# Designing an antibody Fv against a Veillonella DUF2922 protein

Target sequence: MAASTVVKKELHLVFTDTSKEEVNIVVAFPKEGVTKTEIDTVGQLMVEKDVLRGRKDQRLTNFQHGALVTTESTVVE

Starting antibody Fv: VH: EVQLVESGGGLVQPGGSLRLSCAASGFTLSIFHIHWVRQAPGKGLEWVGWISTYFGDTDYADSVKGRFTISADTSKNTAYLQMNSLRAEDTAVYYCARRYPGFAYWGQGTLVTVSS VL: DIQMTQSPSSLSASVGDRVTITCRASQDIDFELAWYQQKPGKAPKLLIYSYKNLYSGVPSRFSGSGSGTDFTLTISSLQPEDFATYYCQQSLESPRTFGQGTKVEIK

The two are predicted to dock like this:
């Protein structure tokens, strides 16, 4: 039986909240070819528009960066 | 389109229990916080509490703390308000709301009447 | 807890009038204030967030101003659809708190 491989792709958006603590929010996979500028624009808008909140419903104050995370899992036969 | 629909309101006696549902569509509860807000007849708005399924956080107004519990089932995209030890002053229309920004999205509300 | 006090509790006005509603926080809430409009039997509608920003689809006759503890909602020229109750709300910290409401009635 052939081995199977599962590939998961996630976008991690990293913020700070009003307590200066780091907040990592994992969101849906972006389209191929997404740029740093596009990711940064989305992250900055989420802060500006107060779209998401952190722990204890605290406001996100700064967007730090986005990271594209790929995970591969292969079934061993 | 974003929608919130409350259900489960009704008539209940003092000391009784009731569970409200807030069915969400057009977004996932996994990353958005859901708030419960109530309004007694002829009165103003009172915040009840909130849940974040992503962070595992909840908080409650002092008037309901220890009696009300907010939970969510992300597989059904639904938040719940479990109300125990109900009192006459809990009589209100109960709304669920979501931020984007402020409370931009509200359900239609469901009436809870606590009366003998 | 942060208490929010609205003034006046009610007012009577005519179409075309300039209407001003104030909201005072018991402590500094920076810019974390929202305004809502509510008509009988309906859920509240967001008008203004972050004290001055008009929510999408809200008419430009609505504006917000203020800072810190003192905030104002202004309707520059009252329209028939603006007769409603208005609430301010702080979003700085838990518990979230609303003002007691201001009812705007037809004169």

The target is a DUF2922 domain-containing protein from an unclassified Veillonella. The site combines a strand, V23 to V27, with helical residues L45 and K49 and a highly charged loop that contributes D50 to D57 and R59. Every structure and outcome here is a computational prediction, and none is a measurement.

Numbering is sequential along each chain rather than following an antibody scheme. Binder residues are marked heavy or light, and unmarked residues belong to the target. Each trial makes one mutation in the reference, the best design so far, which at first is the starting Fv.

## The strand and the hydrophobic contacts

Trial 1. Heavy Y54, in CDR-H2, lies against I25 and hydrogen-bonds to the backbone of N24 and V26. Would you classify heavy Y54R as enhancing, reducing or neutral for predicted affinity?

Result: Affinity-reducing, in the model. Arginine only grazes I25 and V26, and both hydrogen bonds disappear. Heavy H33 also loses its bond to the R53 backbone and its packing against D57. A flexible, charged side chain seems poorly suited to this strand.

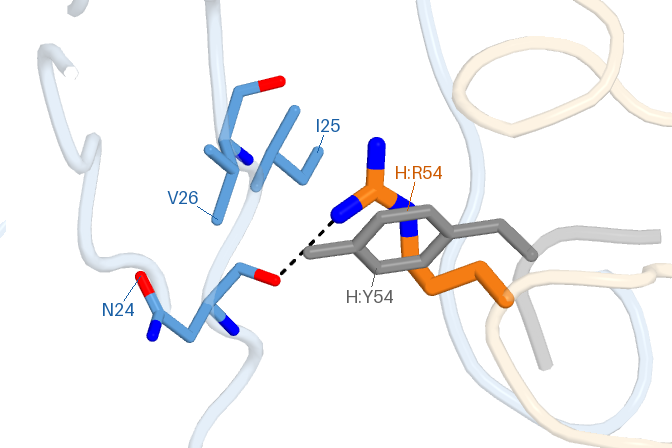
Heavy Y54R beside N24, I25 and V26, with the old side chain in gray, the new one in orange and target residues in blue. Throughout, dashed lines are the polar contacts of just the one model drawn; the text counts only contacts that most of the models share.

Trial 2. Heavy Y54H replaces the same strand-bonding tyrosine with a smaller ring. Is that favourable or unfavourable for predicted binding?

Result: Neither; it looks neutral, so tyrosine stays. Histidine keeps the bond to the N24 backbone and rests against I25 and V26. A ring that can both pack and hydrogen-bond apparently does much the same job.

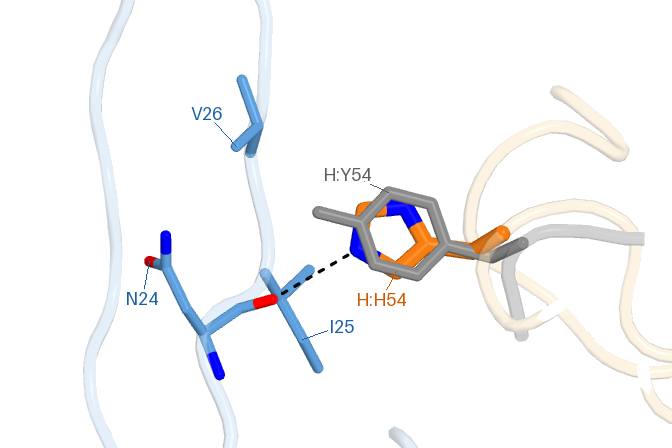
Heavy Y54H with target N24, I25 and V26.

Trial 3. Heavy Y100, in CDR-H3, sits against V51. Does heavy Y100F disrupt the modelled association?

Result: No, association is essentially unaffected, and the reference stands. Phenylalanine still meets V51, which suggests that the hydroxyl adds little.

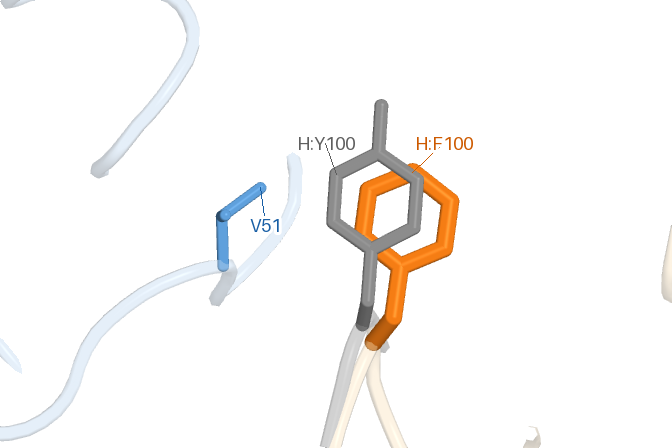
Heavy Y100F beside target V51.

Trial 4. Heavy F55 touches V23 and I25 on the strand and G54 and R55 on the loop. In your opinion, does heavy F55R push predicted affinity up or down?

Result: Down, by a long way. The variant cannot be placed reliably on the target, so its contacts are unknown. Arginine probably fits badly between hydrophobic side chains and the target's own positive R55.

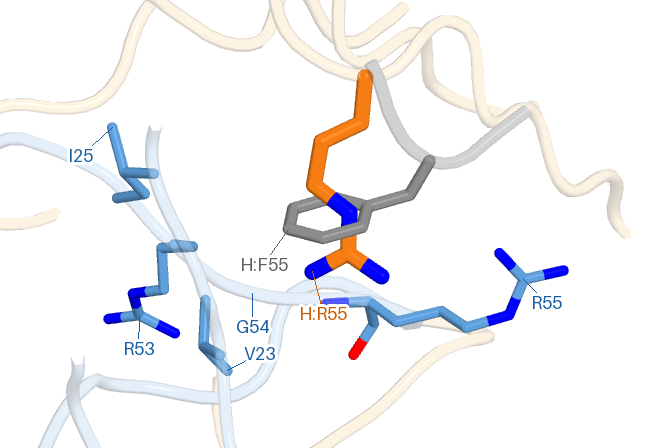
Heavy F55R with target V23, I25 and R53 to R55.

Trial 5. Heavy I31, in CDR-H1, leans on L52. What is the predicted effect of heavy I31L on binding?

Result: Neutral. Leucine only brushes I25, V26 and L52, so the exact shape of this contact seems to matter little. Isoleucine stays.

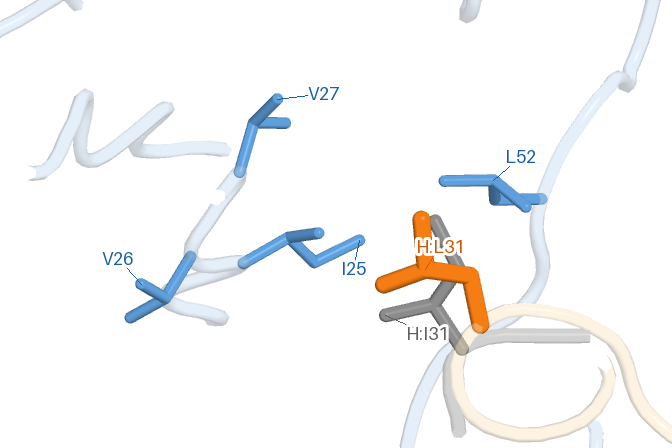
Heavy I31L among target I25, V26, V27 and L52.

## Around the charged loop

Trial 6. Light F31, in CDR-L1, rests against R59. Should we expect light F31Y to enhance affinity, reduce it or leave it alone?

Result: Predicted affinity is about the same, and the mutation is not kept. Tyrosine scarcely reaches R59, and heavy I31 loses contact with L52. Neither packing contact appears decisive.

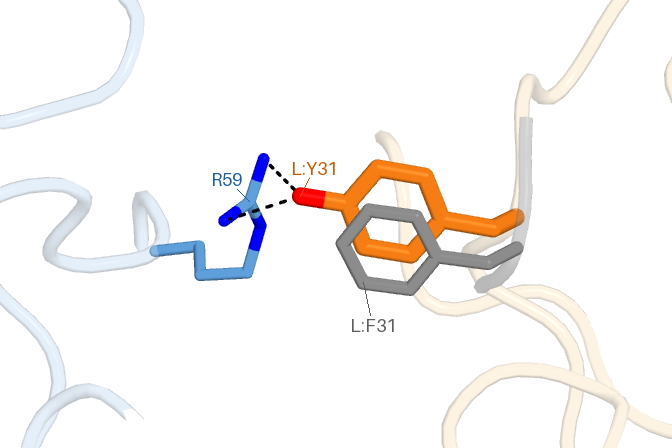
Light F31Y beside target R59.

Trial 7. Heavy D57 hydrogen-bonds to the backbone of K56. Would you call heavy D57Y favourable or unfavourable for modelled binding?

Result: Unfavourable. Tyrosine lies against R55 and K56 without that bond, and light E32 gains packing against R59. Meanwhile, the hydrogen bonds from heavy H33 to the R53 backbone and from heavy H35 to target D57 are lost. The added packing probably fails to repay these polar losses.

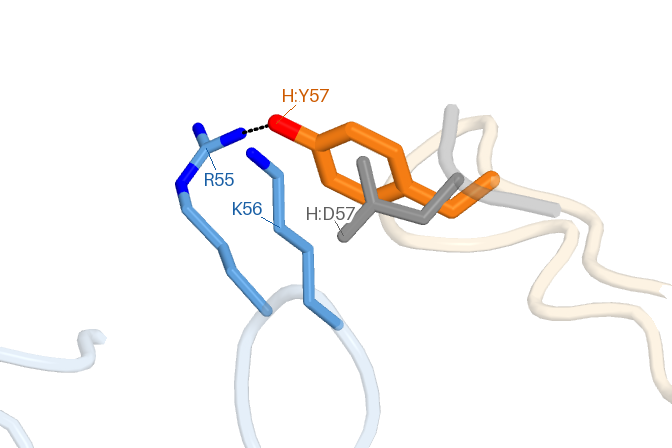
Heavy D57Y with target R55 and K56.

Trial 8. Heavy F55E puts a negative charge where phenylalanine meets V23, I25, G54 and R55. Is it predicted to disrupt association?

Result: Yes, severely. No dependable bound arrangement emerges. Glutamate could in principle pair with R55, but it is presumably a poor substitute for a ring against valine and isoleucine.

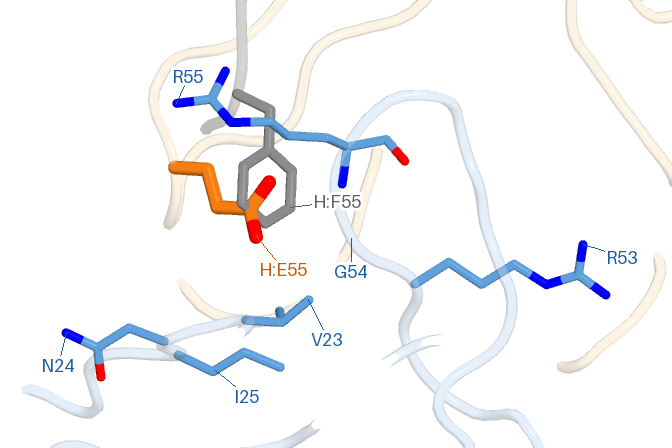
Heavy F55E with target V23 to I25 and R53 to R55.

Trial 9. Heavy H33 touches R53 and D57, hydrogen-bonding to D57 and to the R53 backbone. Which way does heavy H33Y move predicted affinity?

Result: Up, and this variant becomes the reference. Tyrosine lies against R53, K56 and D57 and hydrogen-bonds to the backbone of G54, K56 and D57. Its greater reach probably sets the hydroxyl, both a donor and an acceptor, among the loop's backbone groups.

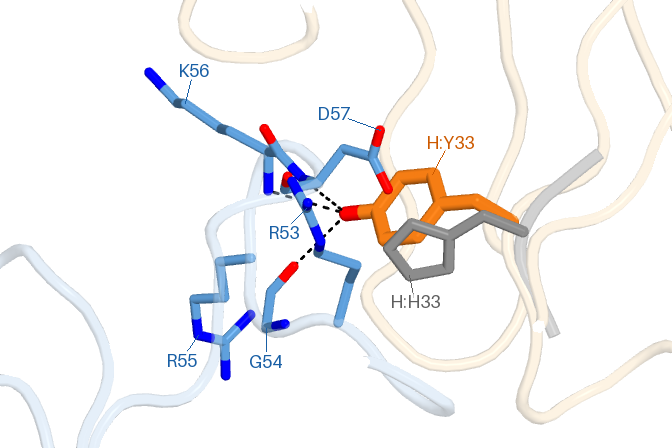
Heavy H33Y with the target loop from R53 to D57.

Trial 10. Heavy Y33W exchanges that tyrosine, bonded to G54, K56 and D57, for a larger ring. What is the computed effect on binding?

Result: Negative. Tryptophan touches R53 and D57 but makes none of those backbone bonds. New hydrogen bonds link heavy F55 to R55, heavy R99 to D50 and light Y49 to K49. However, heavy H35 and light R96 lose hydrogen bonds to D57, and heavy R99 stops packing against R53. Bulk apparently cannot replace the well-placed hydroxyl, and tyrosine stays.

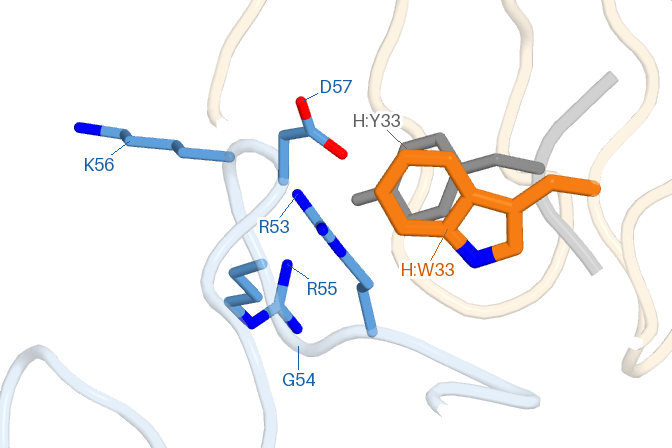
Heavy Y33W with target R53 to D57.

Trial 11. Heavy F32 sits against L52. Is heavy F32Y enhancing, reducing or neutral for predicted affinity?

Result: Neutral, so the reference is unchanged. Tyrosine keeps the L52 contact, suggesting that either ring serves.

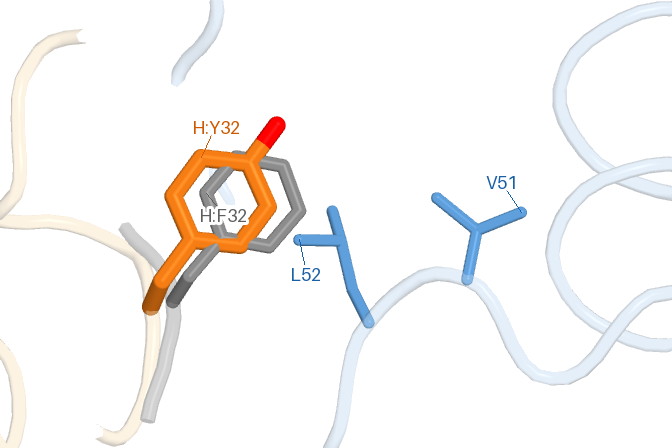
Heavy F32Y beside target V51 and L52.

## CDR-H2 and CDR-H3

Trial 12. In the current reference, heavy F55 touches V23, G54 and R55. Is heavy F55N, which is polar but uncharged, favourable or unfavourable for predicted binding?

Result: Strongly unfavourable. Again the model finds no trustworthy placement. Since asparagine fares as badly as the charged replacements, the likely common cause is loss of the hydrophobic ring.

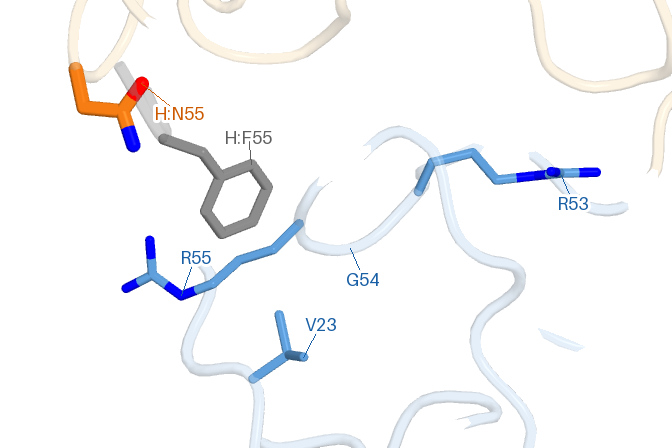
Heavy F55N laid onto the earlier design's pose, with target V23 and R53 to R55.

Trial 13. Heavy R99 forms a salt bridge with D50 and lies against R53, despite the two arginines' like charges. Does heavy R99F disrupt the modelled association?

Result: Yes, association is disrupted. Phenylalanine touches D50 and R53 but cannot form the salt bridge. Heavy Y33 also loses packing against K56, and heavy H35 its bond to D57. Pairing with D50 seems worth more than relief from the nearby positive charge.

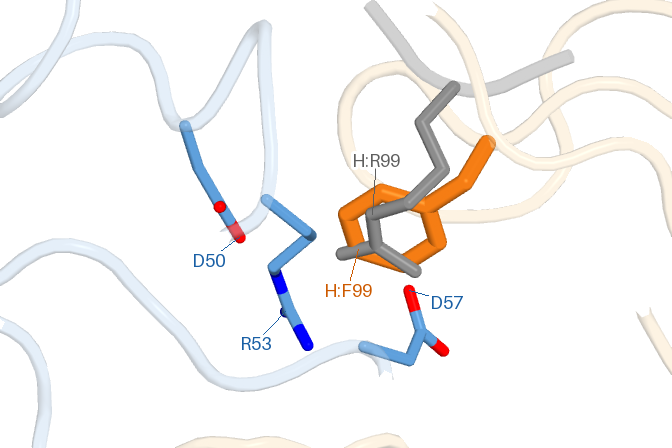
Heavy R99F with target D50, R53 and D57.

Trial 14. Heavy F55W enlarges the ring that meets V23, G54 and R55. Do you expect affinity to rise or fall?

Result: It is predicted to fall, though less than with the polar or charged replacements. Tryptophan keeps those contacts, adds I25 and hydrogen-bonds to the R53 backbone. The contacts do not explain the decline; perhaps the larger ring fits less comfortably.

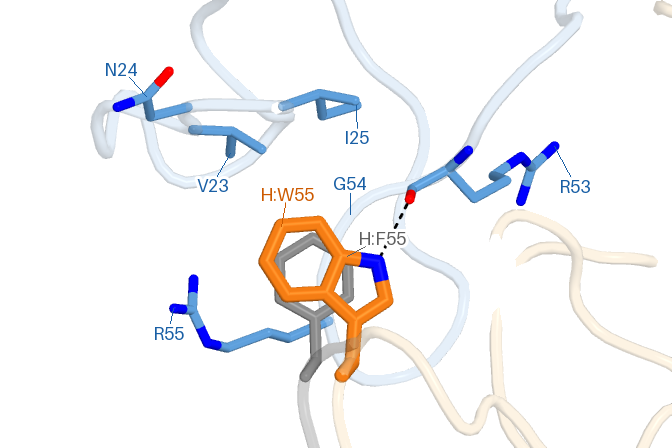
Heavy F55W with target V23 to I25 and R53 to R55.

Trial 15. Heavy Y100 still rests on V51. With heavy Y33 now present, what is the predicted effect of heavy Y100F on binding?

Result: Neutral. The V51 contact persists, so the hydroxyl looks dispensable in both backgrounds. The reference keeps its tyrosine.

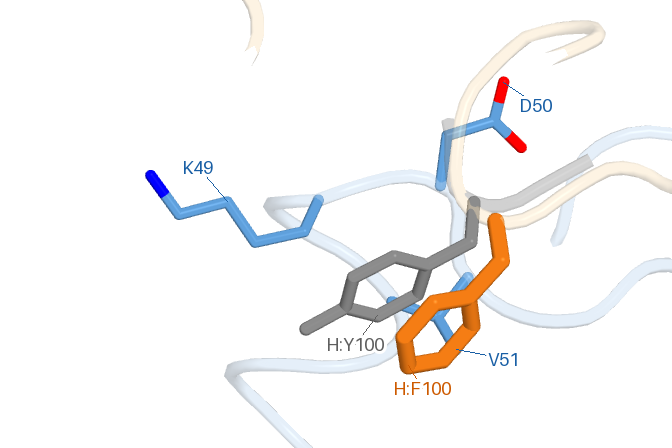
Heavy Y100F with target K49, D50 and V51.

Trial 16. Heavy Y54 still touches I25 and bonds to the backbone of N24 and V26. How would you classify heavy Y54L for predicted affinity: enhancing, reducing or neutral?

Result: Reducing. Leucine keeps the I25 contact, but its side chain cannot hydrogen-bond, and heavy I31 loses contact with L52. As with arginine, the missing bonds to the strand are the likely cost.

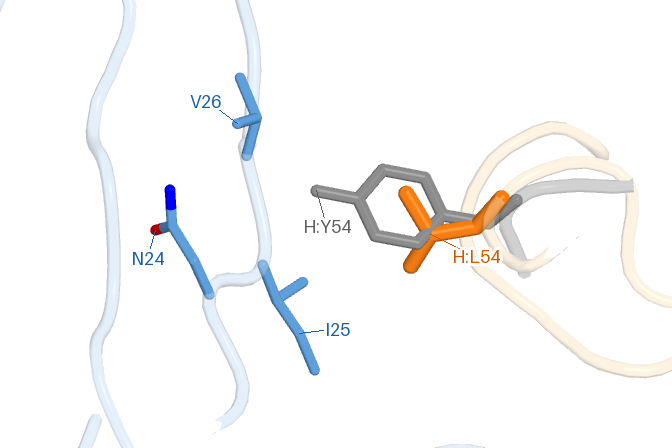
Heavy Y54L beside target N24, I25 and V26.

Trial 17. Heavy Y54Q puts an amide in place of the tyrosine that contacts N24, I25 and V26. Is this favourable or unfavourable for modelled binding?

Result: Favourable, and it joins heavy H33Y in the reference. Glutamine lies along I25 and V26 and hydrogen-bonds to the V26 backbone, while heavy I31 shifts from L52 to V27. This fits a preference for uncharged side chains that both pack against and bond to the strand, although the contacts do not show why glutamine surpasses tyrosine.

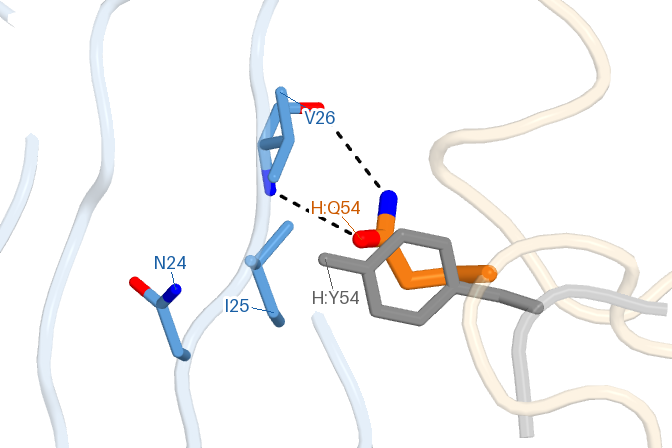
Heavy Y54Q beside target N24, I25 and V26.

Trial 18. Heavy P101, in CDR-H3, presses against D50. Is heavy P101G predicted to disrupt association?

Result: No, association is promoted, and the mutation is kept. The glycine backbone hydrogen-bonds to the backbone of K49 and D50. Heavy I31 gains contacts with I25 and L52, and heavy F32 with V51, while K56 loses its packing with heavy Y33 and its bond to heavy D57. Glycine has the backbone NH that proline lacks and far more freedom, which probably lets the two main chains meet.

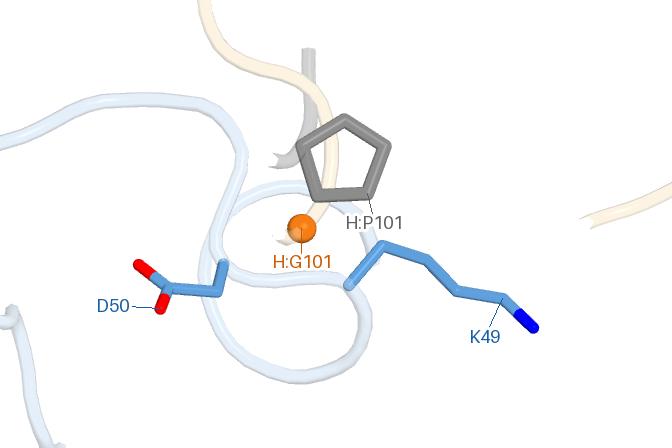
Heavy P101G with target K49 and D50.

## The interface as a whole

The best design carries heavy H33Y, Y54Q and P101G. It is predicted to bind far better than the starting Fv, and its interface is modelled with confidence.

Final sequence: VH: EVQLVESGGGLVQPGGSLRLSCAASGFTLSIFYIHWVRQAPGKGLEWVGWISTQFGDTDYADSVKGRFTISADTSKNTAYLQMNSLRAEDTAVYYCARRYGGFAYWGQGTLVTVSS VL: DIQMTQSPSSLSASVGDRVTITCRASQDIDFELAWYQQKPGKAPKLLIYSYKNLYSGVPSRFSGSGSGTDFTLTISSLQPEDFATYYCQQSLESPRTFGQGTKVEIK

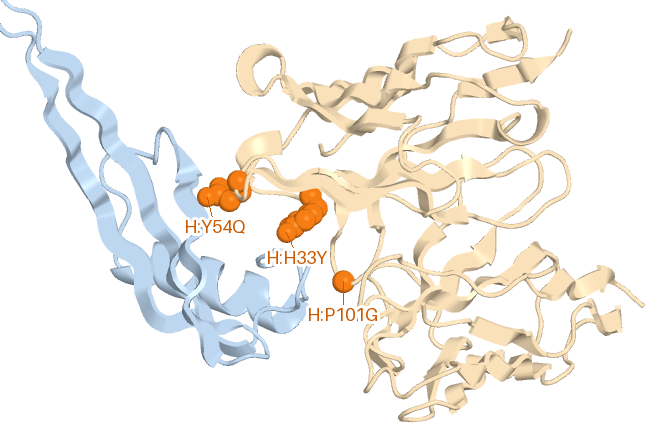
The final complex, with the target in pale blue, the binder in pale orange and side chains that differ from the start as orange spheres.

What, then, does this target want? The predictions favour hydrogen bonds to its backbone in three places: tyrosine at heavy 33 for the G54 to D57 loop, glutamine at heavy 54 for the strand, and glycine at heavy 101 for K49 and D50. Between strand and loop, they favour phenylalanine at heavy 55 over every replacement tried.

They also favour keeping heavy R99 paired with D50. Light E32 forms salt bridges with R53 and R59, light R96 pairs with D57, and heavy W50 lies against K56 and D57, though no trial tests these three binder residues. Heavy 31, 32 and 100 and light 31 tolerate conservative changes without predicted gain.

Above all, the predictions argue against charged or small polar residues at heavy 55. They also disfavour tryptophan at heavy 33 or 55, side chains at heavy 54 that fail to bond to the strand, and trading the polar contacts of heavy 57 or 99 for aromatic packing.